The target was an RNA polymerase sigma factor from Aquimarina, with the sequence: MSSFGDLFSIPDEKKSSIVLKEAKSLTDEELVERIKESKNQLLFGVLYERFSKKVYSKCYDFVKNEDEAEDLSQDIFMKLYTKLEGFQGRAKFSTWLYAFTYNFCINFLNRDKNKKLTSFSEKLKNKDYEIVSEELELDEDFFEIKLSKLEKALEMIAPEDKALLMLKYHDNIPVKELQTLFNINESALKMRLKRARIKAVKAHDKLT

The starting binder was a nanobody, numbered sequentially along its chain: EVQLVESGGGLVQAGGSLRLSCVASGITSRLFYMAWYRQPPGNERDWVATIFGRFTYYADSVKGRFTVSRDNAKNTLYLQMNSLEPEDTATYYCWDQTRGIWGQGTLVTVSS

Predicted structure:
């Protein structure tokens, strides 16, 4: 594995400046393809600059601890460096990266709960297919929850449900893009979203 | 504008210790991919240590004696140098791989 390339050679600041300047105009997807083709670690640095604050912030939203969020975000970028080939271009890179980030956070939160670790994508396909009639009215209440109370309610539900709601409503990712990302049909995804919203409302109602 | 400023260099006796600092200013993201290089008098710049995420890497000549670390609350990279030898005499430079820039260097002189 030459994943670190020329870590030990002496860097050329002028050559690096030219590479970085050219890379700034690339879309995320173009940049990722360039990284895959060239294995240029300076180009990965551009990717890091674009996303590091957002990844850190998402980590913090899950772990609520600066030191843990820092460690987790660093681990995510280290893993990303080796997993970038897994990005197939089916969705926006940012969408793929945010799901990658949330999966990492979910696994971190579940590491000590004596649970079988199942990928976020796999859980979306297999879990909780029924909504009872009484719960349908609760779904409408989701959109009336004040932001500060929603944040507290999200801490009370399964991290997978929290991550799904954050992808849809915090990250503003369209259903169609999430369908492509998770390889799940529209009906199933909308049902998973509805179940997650209902769980958030129930959690909010307990905060009375 | 991003800048790296090294400090902590000076004159030290063989066997002594010194801690170098590299403060990054003008940055908008956390330090992730950083390295220390050194240039002995009259010689080429040589790699010393790298920090990449939470992993650290060292040149064979400094393993066990030098420790690279990072404090992102202060945007600072450190190089703790112990058991210094005259061969460690050099100007030490901080390199930020993420941003493609060098610091200005700090001189370390180890007397026998």
């Amino acid at each position: 594995m030459s994943s670190f390339g020329d870590l030990f050679s002496i860097p050329d600041e002028k050559k690096s400046s030219i590479v970085l300047k050219e890379a700034k105009s690339l879309t995320d997807e173009e940049l990722v393809e360039r990284i895959k083709e060239s294995k240029n670690q300076l180009l990965f640095g551009v990717l890091y600059e674009r996303f590091s604050k957002k990844v850190y912030s998402k980590c913090y939203d899950f772990v609520k601890n600066e030191d843990e969020a820092e460690d987790l975000s660093q681990d995510i970028f280290m893993k990303l460096y080796t997993k970038l080939e897994g990005f197939q271009g089916r969705a926006k890179f940012s969408t793929w990266l945010y799901a990658f980030t949330y999966n990492f956070c979910i696994n971190f939160l579940n590491r000590d709960k004596n649970k079988k670790l199942t990928s976020f994508s796999e859980k979306l396909k297999n879990k909780d297919y029924e909504i009872v009639s009484e719960e349908l009215e609760l779904d409408e209440d989701f959109f009336e929850i004040k932001l500060s109370k929603l944040e507290k309610a999200l801490e009370m539900i399964a991290p997978e449900d929290k991550a799904l709601l954050m992808l849809k409503y915090h990250d503003n990712i369209p259903v169609k893009e999430l369908q492509t990302l998770f390889n799940i049909n529209e009906s199933a995804l909308k049902m998973r979203l509805k179940r997650a919203r209902i769980k958030a409302v129930k959690a909010h109602d307990k905060l009375t | 504008e991003v800048q790296l400023v090294e400090s902590g260099g000076g004159l030290v006796q063989a066997g002594g210790s010194l801690r170098l600092s590299c403060v990054a200013s003008g940055i908008t993201s956390r330090l992730f991919y950083m390295a220390w290089y050194r240039q002995p008098p009259g010689n080429e710049r040589d790699w010393v240590a790298t920090i990449f995420g939470r992993f650290t890497y060292y040149a064979d000549s400094v393993k066990g004696r030098f420790t690279v670390s990072r404090d992102n609350a202060k945007n600072t990279l450190y190089l703790q140098m112990n058991s210094l030898e005259p061969e460690d005499t050099a100007t030490y430079y901080c390199w930020d791989q993420t941003r493609g820039i060098w610091g200005q260097g700090t001189l370390v002189t180890v007397s026998s």

All structures and binding outcomes described here were predicted from computed models of the two proteins together, and none was measured.

## Mutant F32I

The first mutation replaced Phe32 in the binder's CDR1, whose ring lay against Tyr48, Gln74, Phe77 and Met78 on the target's helices. The calculation strongly disfavored isoleucine, and the starting design remained the current lead. No reliable bound arrangement emerged for the mutant. A shorter, branched side chain probably could not fill the space occupied by the flat ring.

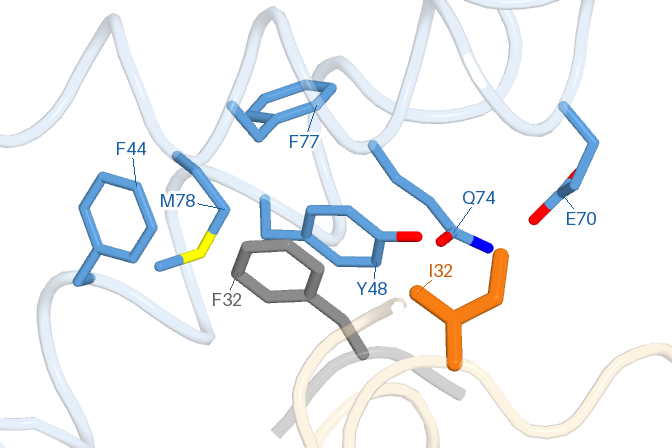
F32I among target Phe44, Tyr48, Gln74, Phe77 and Met78, with the old side chain in gray, the new one in orange and target residues in blue. In every panel, a dashed line is a polar contact in that particular model; only those that persist from model to model count as bonds in the text.

## Mutant T28D

Thr28, also in CDR1, only grazed the target's Glu49 and Lys53. Its replacement by aspartate was neither favored nor disfavored, and was not kept. Asp28 stayed just as peripheral, and any attraction to the lysine may have been offset by repulsion from the glutamate.

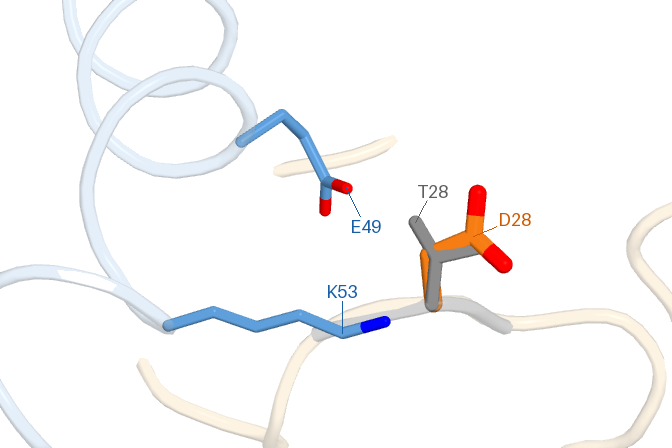
T28D beside target Glu49 and Lys53.

## Mutant F52L

In the binder's CDR2, Phe52 rested on target Met78. The calculation was essentially indifferent to leucine here, so the current lead stood. Leu52 reached both Met78 and Phe4 of the target, while binder Tyr57 lost its contact with Phe4 and binder Trp102 gained a backbone hydrogen bond to target Glu13. An aromatic ring was apparently dispensable at this position.

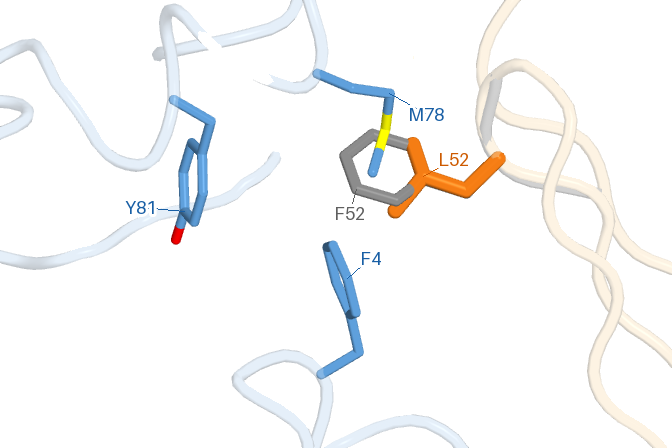
F52L with target Phe4, Met78 and Tyr81.

## Mutant F32Y

This mutation added a hydroxyl to binder Phe32, the ring surrounded by target Tyr48, Gln74, Phe77 and Met78. Tyrosine was heavily disfavored and was discarded. The model could not place the mutant with confidence. The largely nonpolar site may have offered the hydroxyl neither room nor a hydrogen-bond partner, which, together with F32I, suggested a close fit to phenylalanine itself.

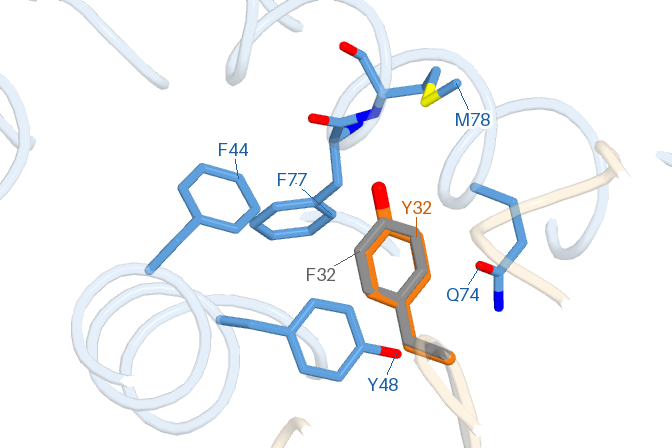
F32Y among target Phe44, Tyr48, Gln74, Phe77 and Met78.

## Mutant Q97Y

Gln97 in CDR3, which made only glancing contact with target Gln41 and Leu42, was changed to tyrosine. The mutant came out about level with the current lead and was not carried forward. Tyr97 formed a hydrogen bond to the backbone of target Leu7. Such a bond may bring little net gain when both partners must give up water to make it.

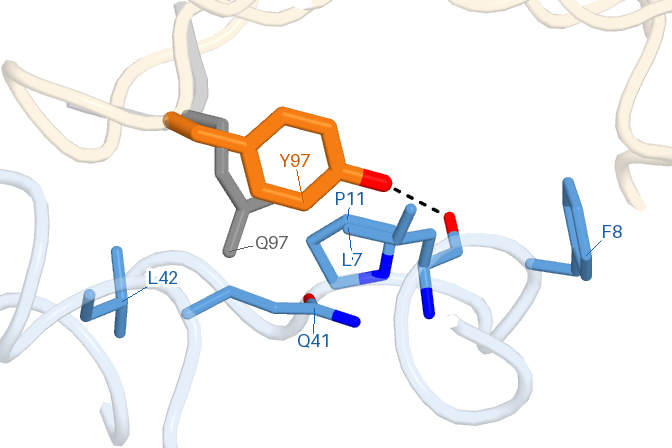
Q97Y near target Leu7, Phe8, Pro11, Gln41 and Leu42.

## Mutant R99K

Arg99 of CDR3 lay against target Glu49 and formed a salt bridge with it. Lysine in its place was disfavored by the calculation, and arginine was retained. The mutant's pose was too uncertain for contacts to be assigned. Since the charge was conserved, the difference probably lay in arginine's flat guanidinium group, which can offer a carboxylate two hydrogen bonds at once.

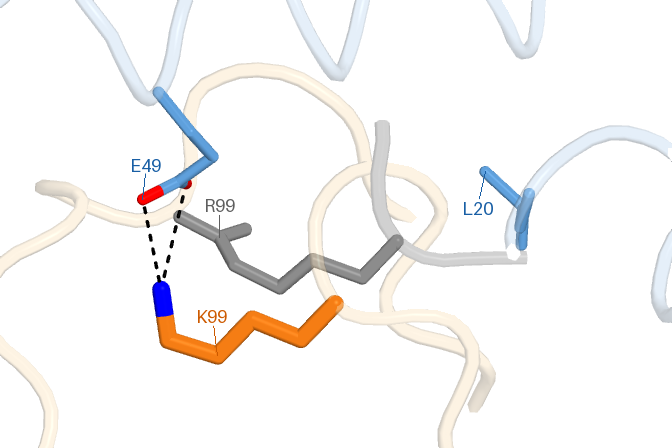
R99K with target Leu20 and Glu49.

## Mutant S29R

Arginine was introduced at Ser29, a CDR1 residue hydrogen-bonded to target Glu49. The calculation disfavored the change, leaving the current lead in place. No dependable complex was obtained. Although arginine could in principle pair with the glutamate, it was probably too long for a position where serine already reached that partner.

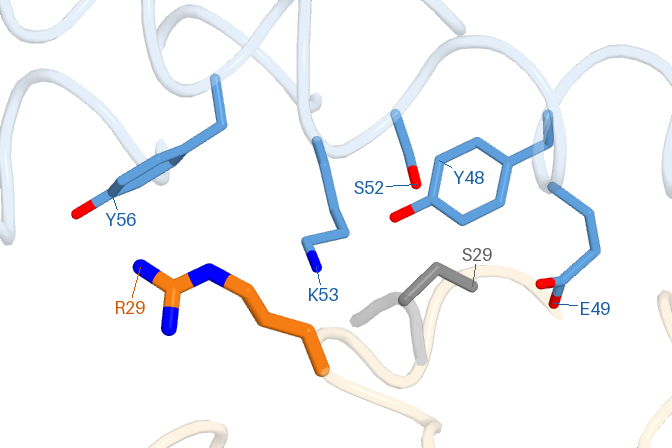
S29R laid onto the earlier design's pose, with target Tyr48, Glu49, Ser52, Lys53 and Tyr56.

## Mutant T50P

Thr50 of CDR2, in marginal contact with target Leu7, became proline. This mutant was disfavored and set aside. Pro50 settled against target Phe8, but binder Ile101 lost its contact with target Glu13. Proline lacks a backbone amide hydrogen and restricts the chain's geometry, so it may have disturbed the strand leading into CDR2 by more than the new contact could repay.

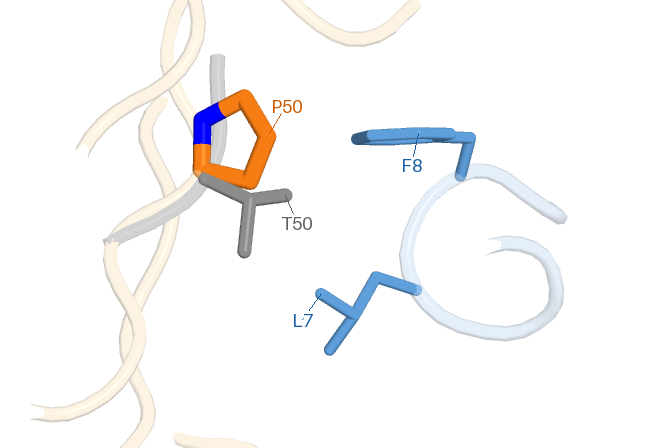
T50P beside target Leu7 and Phe8.

## Mutant T98K

In CDR3, Thr98 sat against Gly45, Tyr48 and Glu49 along one target helix. Substituting lysine was disfavored relative to the current lead, so threonine stayed. The model gave no trustworthy placement for the mutant. A helical glycine allows a compact side chain to approach closely, and lysine was probably too long for that spot, even with a glutamate nearby.

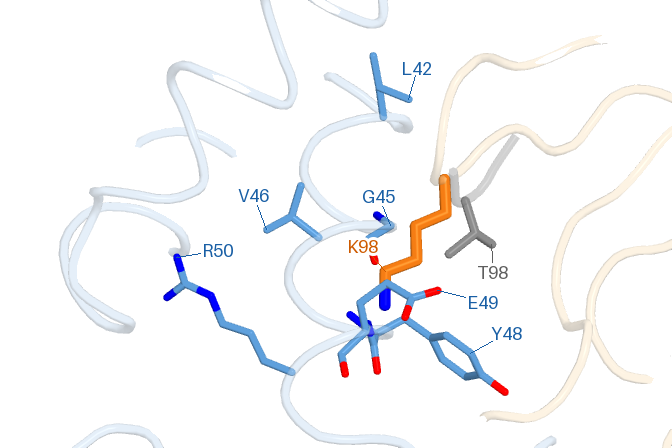
T98K superimposed on the earlier design's pose, with target Leu42, Gly45, Tyr48 and Glu49.

## Mutant G100E

Gly100 in CDR3 lay at the edge of contact with target Glu13, Ser16, Leu20 and Leu42. Glutamate here was disfavored by a wide margin and was dropped. Its binding mode could not be established. A plausible cause was the crowding of a long, charged side chain against two leucines, perhaps with added repulsion from Glu13.

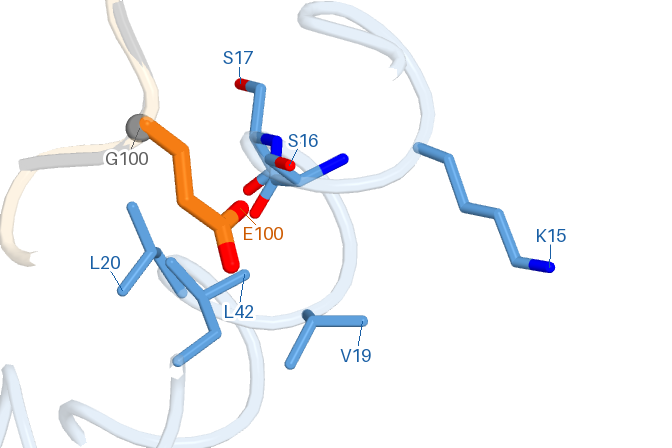
G100E laid onto the earlier design's pose, with target Lys15, Ser16, Val19, Leu20 and Leu42.

## Mutant I101G

This mutation removed the side chain of CDR3 residue Ile101, which leaned on target Glu13. The calculation disfavored glycine, and the current lead was unchanged. The resulting complex was poorly defined. Besides giving up a packing surface, glycine may have loosened the loop and made it more costly to order on binding.

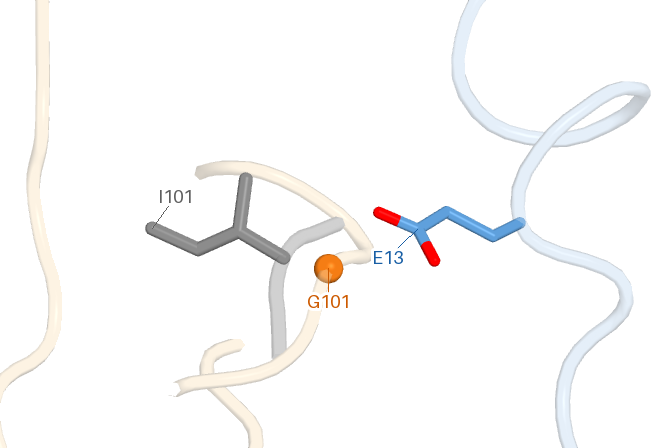
I101G next to target Glu13.

## Mutant R54F

Arg54 of CDR2 pressed against target Asp71 and formed salt bridges with both Asp71 and Asp75. Phenylalanine was disfavored at this position and was not adopted. No convincing pose was found, but the chemistry suggested a reason: a neutral ring could replace neither salt bridge and would shield the two carboxylates from water.

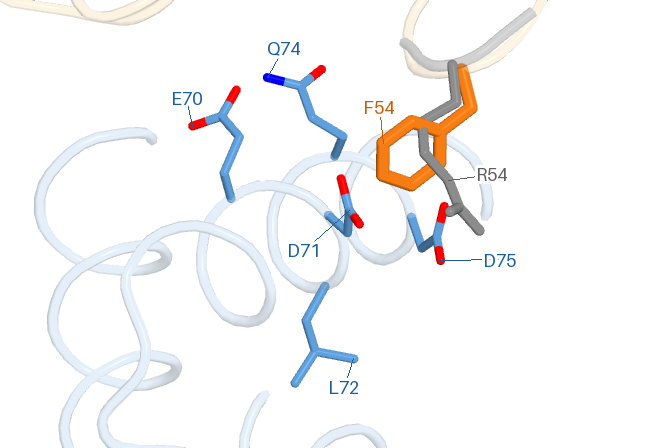
R54F superimposed on the earlier design's pose, with target Glu70, Asp71, Gln74 and Asp75.

## Mutant W95M

Methionine replaced Trp95, a CDR3 residue that rested on Pro11 in the target's N-terminal loop. The calculation strongly disfavored this mutant, and tryptophan was kept. The bound geometry became uncertain. Aromatic faces pair well with proline rings, and a flexible methionine probably supplied neither that surface nor the same support for the surrounding binder residues.

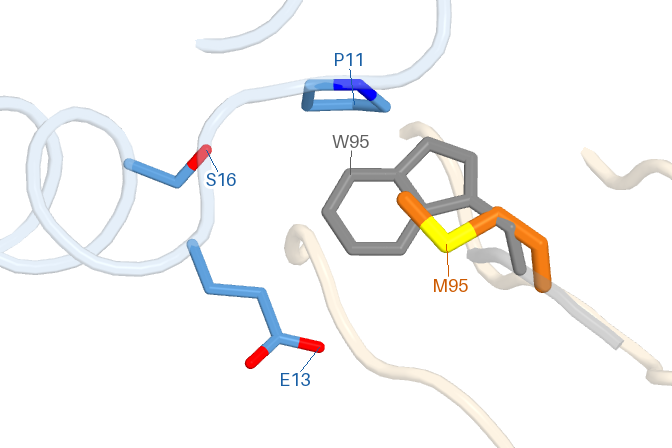
W95M with target Pro11, Glu13 and Ser16.

## Mutant F52I

Binder Phe52, the CDR2 ring lying on target Met78, was changed to isoleucine. The mutation was favored by the calculation, and this mutant became the current lead.

Ile52 touched both Phe4 and Met78 of the target, and binder Phe32 also gained contact with Phe4. Meanwhile, binder Tyr57 parted from target Phe4, as did binder Ile101 from target Glu13. Leucine had reached the same two partners without benefit, so those contacts alone did not explain the gain. Isoleucine's branching next to the backbone may have suited the local conformation better or fitted the nonpolar patch more snugly.

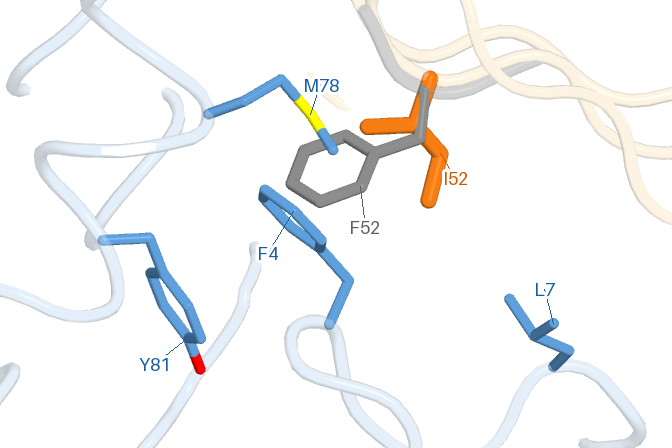
F52I with target Phe4, Leu7, Met78 and Tyr81.

## Mutant G100A

On the F52I background, a methyl group was added at binder Gly100, which only skirted target Glu13, Ser16, Leu20 and Leu42. The calculation showed no clear preference, and glycine was retained. Ala100 nestled against Ser16 and Leu20. Elsewhere, binder Arg54 gained a salt bridge to target Asp71, and binder Gln97 lost contact with target Gln41. Set beside G100E, the result suggested room for a small neutral group but not for a longer acidic one.

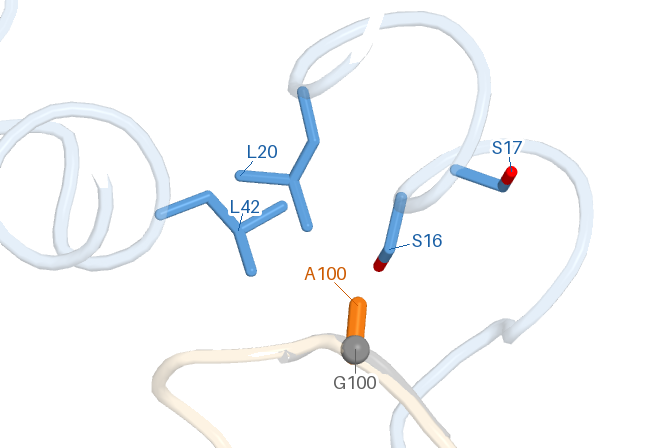
G100A near target Ser16, Ser17, Leu20 and Leu42.

## Mutant F32L

In the current lead, binder Phe32 contacted target Phe4, Tyr48, Gln74, Phe77 and Met78. Its exchange for leucine was sharply disfavored and went no further. Leu32 held on to Tyr48 and Gln74 but no longer reached Phe4, Phe77 or Met78. Binder Tyr33 also lost target Phe4, and binder Trp95 lost target Glu13. As with isoleucine, being hydrophobic appeared insufficient, and the site seemed to need the reach and flatness of an unsubstituted phenyl ring.

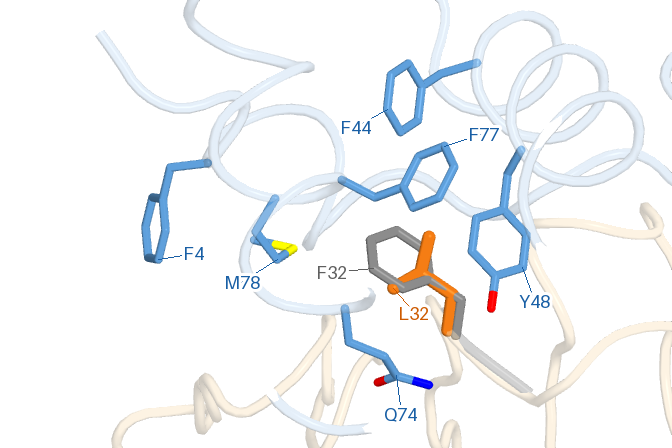
F32L among target Phe4, Phe44, Tyr48, Gln74, Phe77 and Met78.

## Mutant Y33W

The neighboring CDR1 residue, Tyr33, lay against target Phe4 and Gln41 in the current lead. The calculation strongly favored tryptophan, and the mutant carrying both F52I and Y33W took over as the current lead.

Trp33 kept both partners and extended to target Tyr81. Contacts were lost between binder Arg30 and target Tyr56, binder Phe32 and target Phe4, and binder Trp95 and target Glu13. The larger indole probably outweighed these losses by spanning the gap between Phe4 on the target's loop and Tyr81 on its helix.

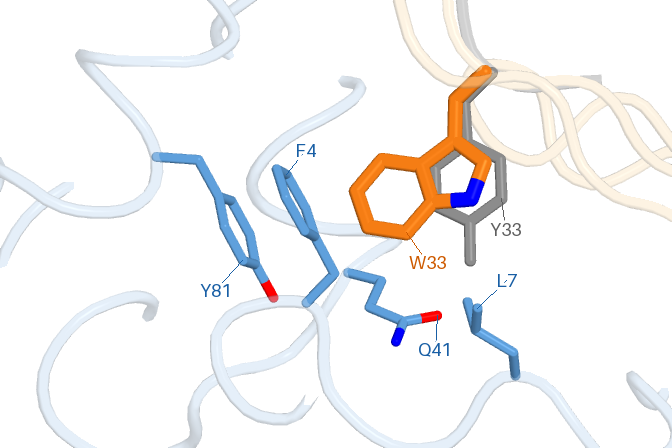
Y33W with target Phe4, Leu7, Gln41 and Tyr81.

## Mutant F55K

Phe55 in CDR2, another binder residue resting on target Met78, was replaced by lysine. This change was favored and joined F52I and Y33W in the current lead.

Lys55 still lay against Met78, presumably through its methylene groups. Binder Arg54 gained a salt bridge to target Asp71, framework Arg70 formed a hydrogen bond to target Gln74, and binder Trp95 regained target Glu13. Lysine made no salt bridge of its own, but its charge may have complemented the acidic helix bearing Asp71 and Asp75.

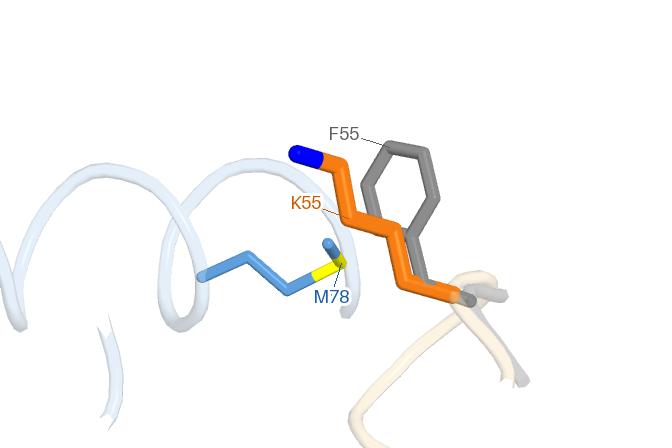
F55K beside target Met78.

## The resulting design

The best design overall carried F52I, Y33W and F55K, and the calculation strongly favored it over the starting nanobody.

Its sequence was: EVQLVESGGGLVQAGGSLRLSCVASGITSRLFWMAWYRQPPGNERDWVATIIGRKTYYADSVKGRFTVSRDNAKNTLYLQMNSLEPEDTATYYCWDQTRGIWGQGTLVTVSS

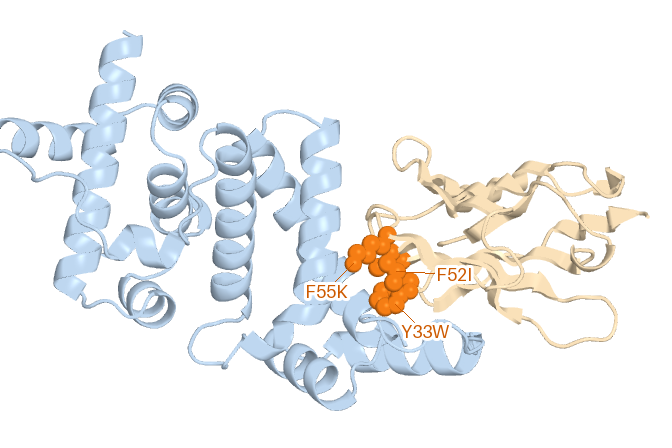
The whole final complex, with the target in pale blue, the binder in pale orange and the side chains changed by Y33W, F52I and F55K as orange spheres.

## What the target asked of a binder

The predictions favored a closely fitted nonpolar center. Binder Phe32 sat among target Phe44, Tyr48, Gln74, Phe77 and Met78, and tolerated none of isoleucine, leucine or tyrosine. Beside it, tryptophan was preferred at binder position 33 and isoleucine at 52, both touching target Phe4. Along the same target loop, the models favored keeping binder Trp95 on Pro11. Framework residues Tyr37, Arg45, Trp47 and Trp102 also held this loop, although they were never varied.

Around that center, the predictions favored positive charge facing the target's acids, with binder Arg54 on Asp71 and Asp75, Lys55 beside it, and arginine rather than lysine at position 99 on Glu49. Charge apparently helped only where it fitted, since binder Ser29 and Thr98 were preferred to long basic replacements, and position 100 accepted glycine or alanine but not glutamate. The calculations also argued against proline at binder position 50 and glycine at 101, while the mutations tried at 28 and 97 made little predicted difference.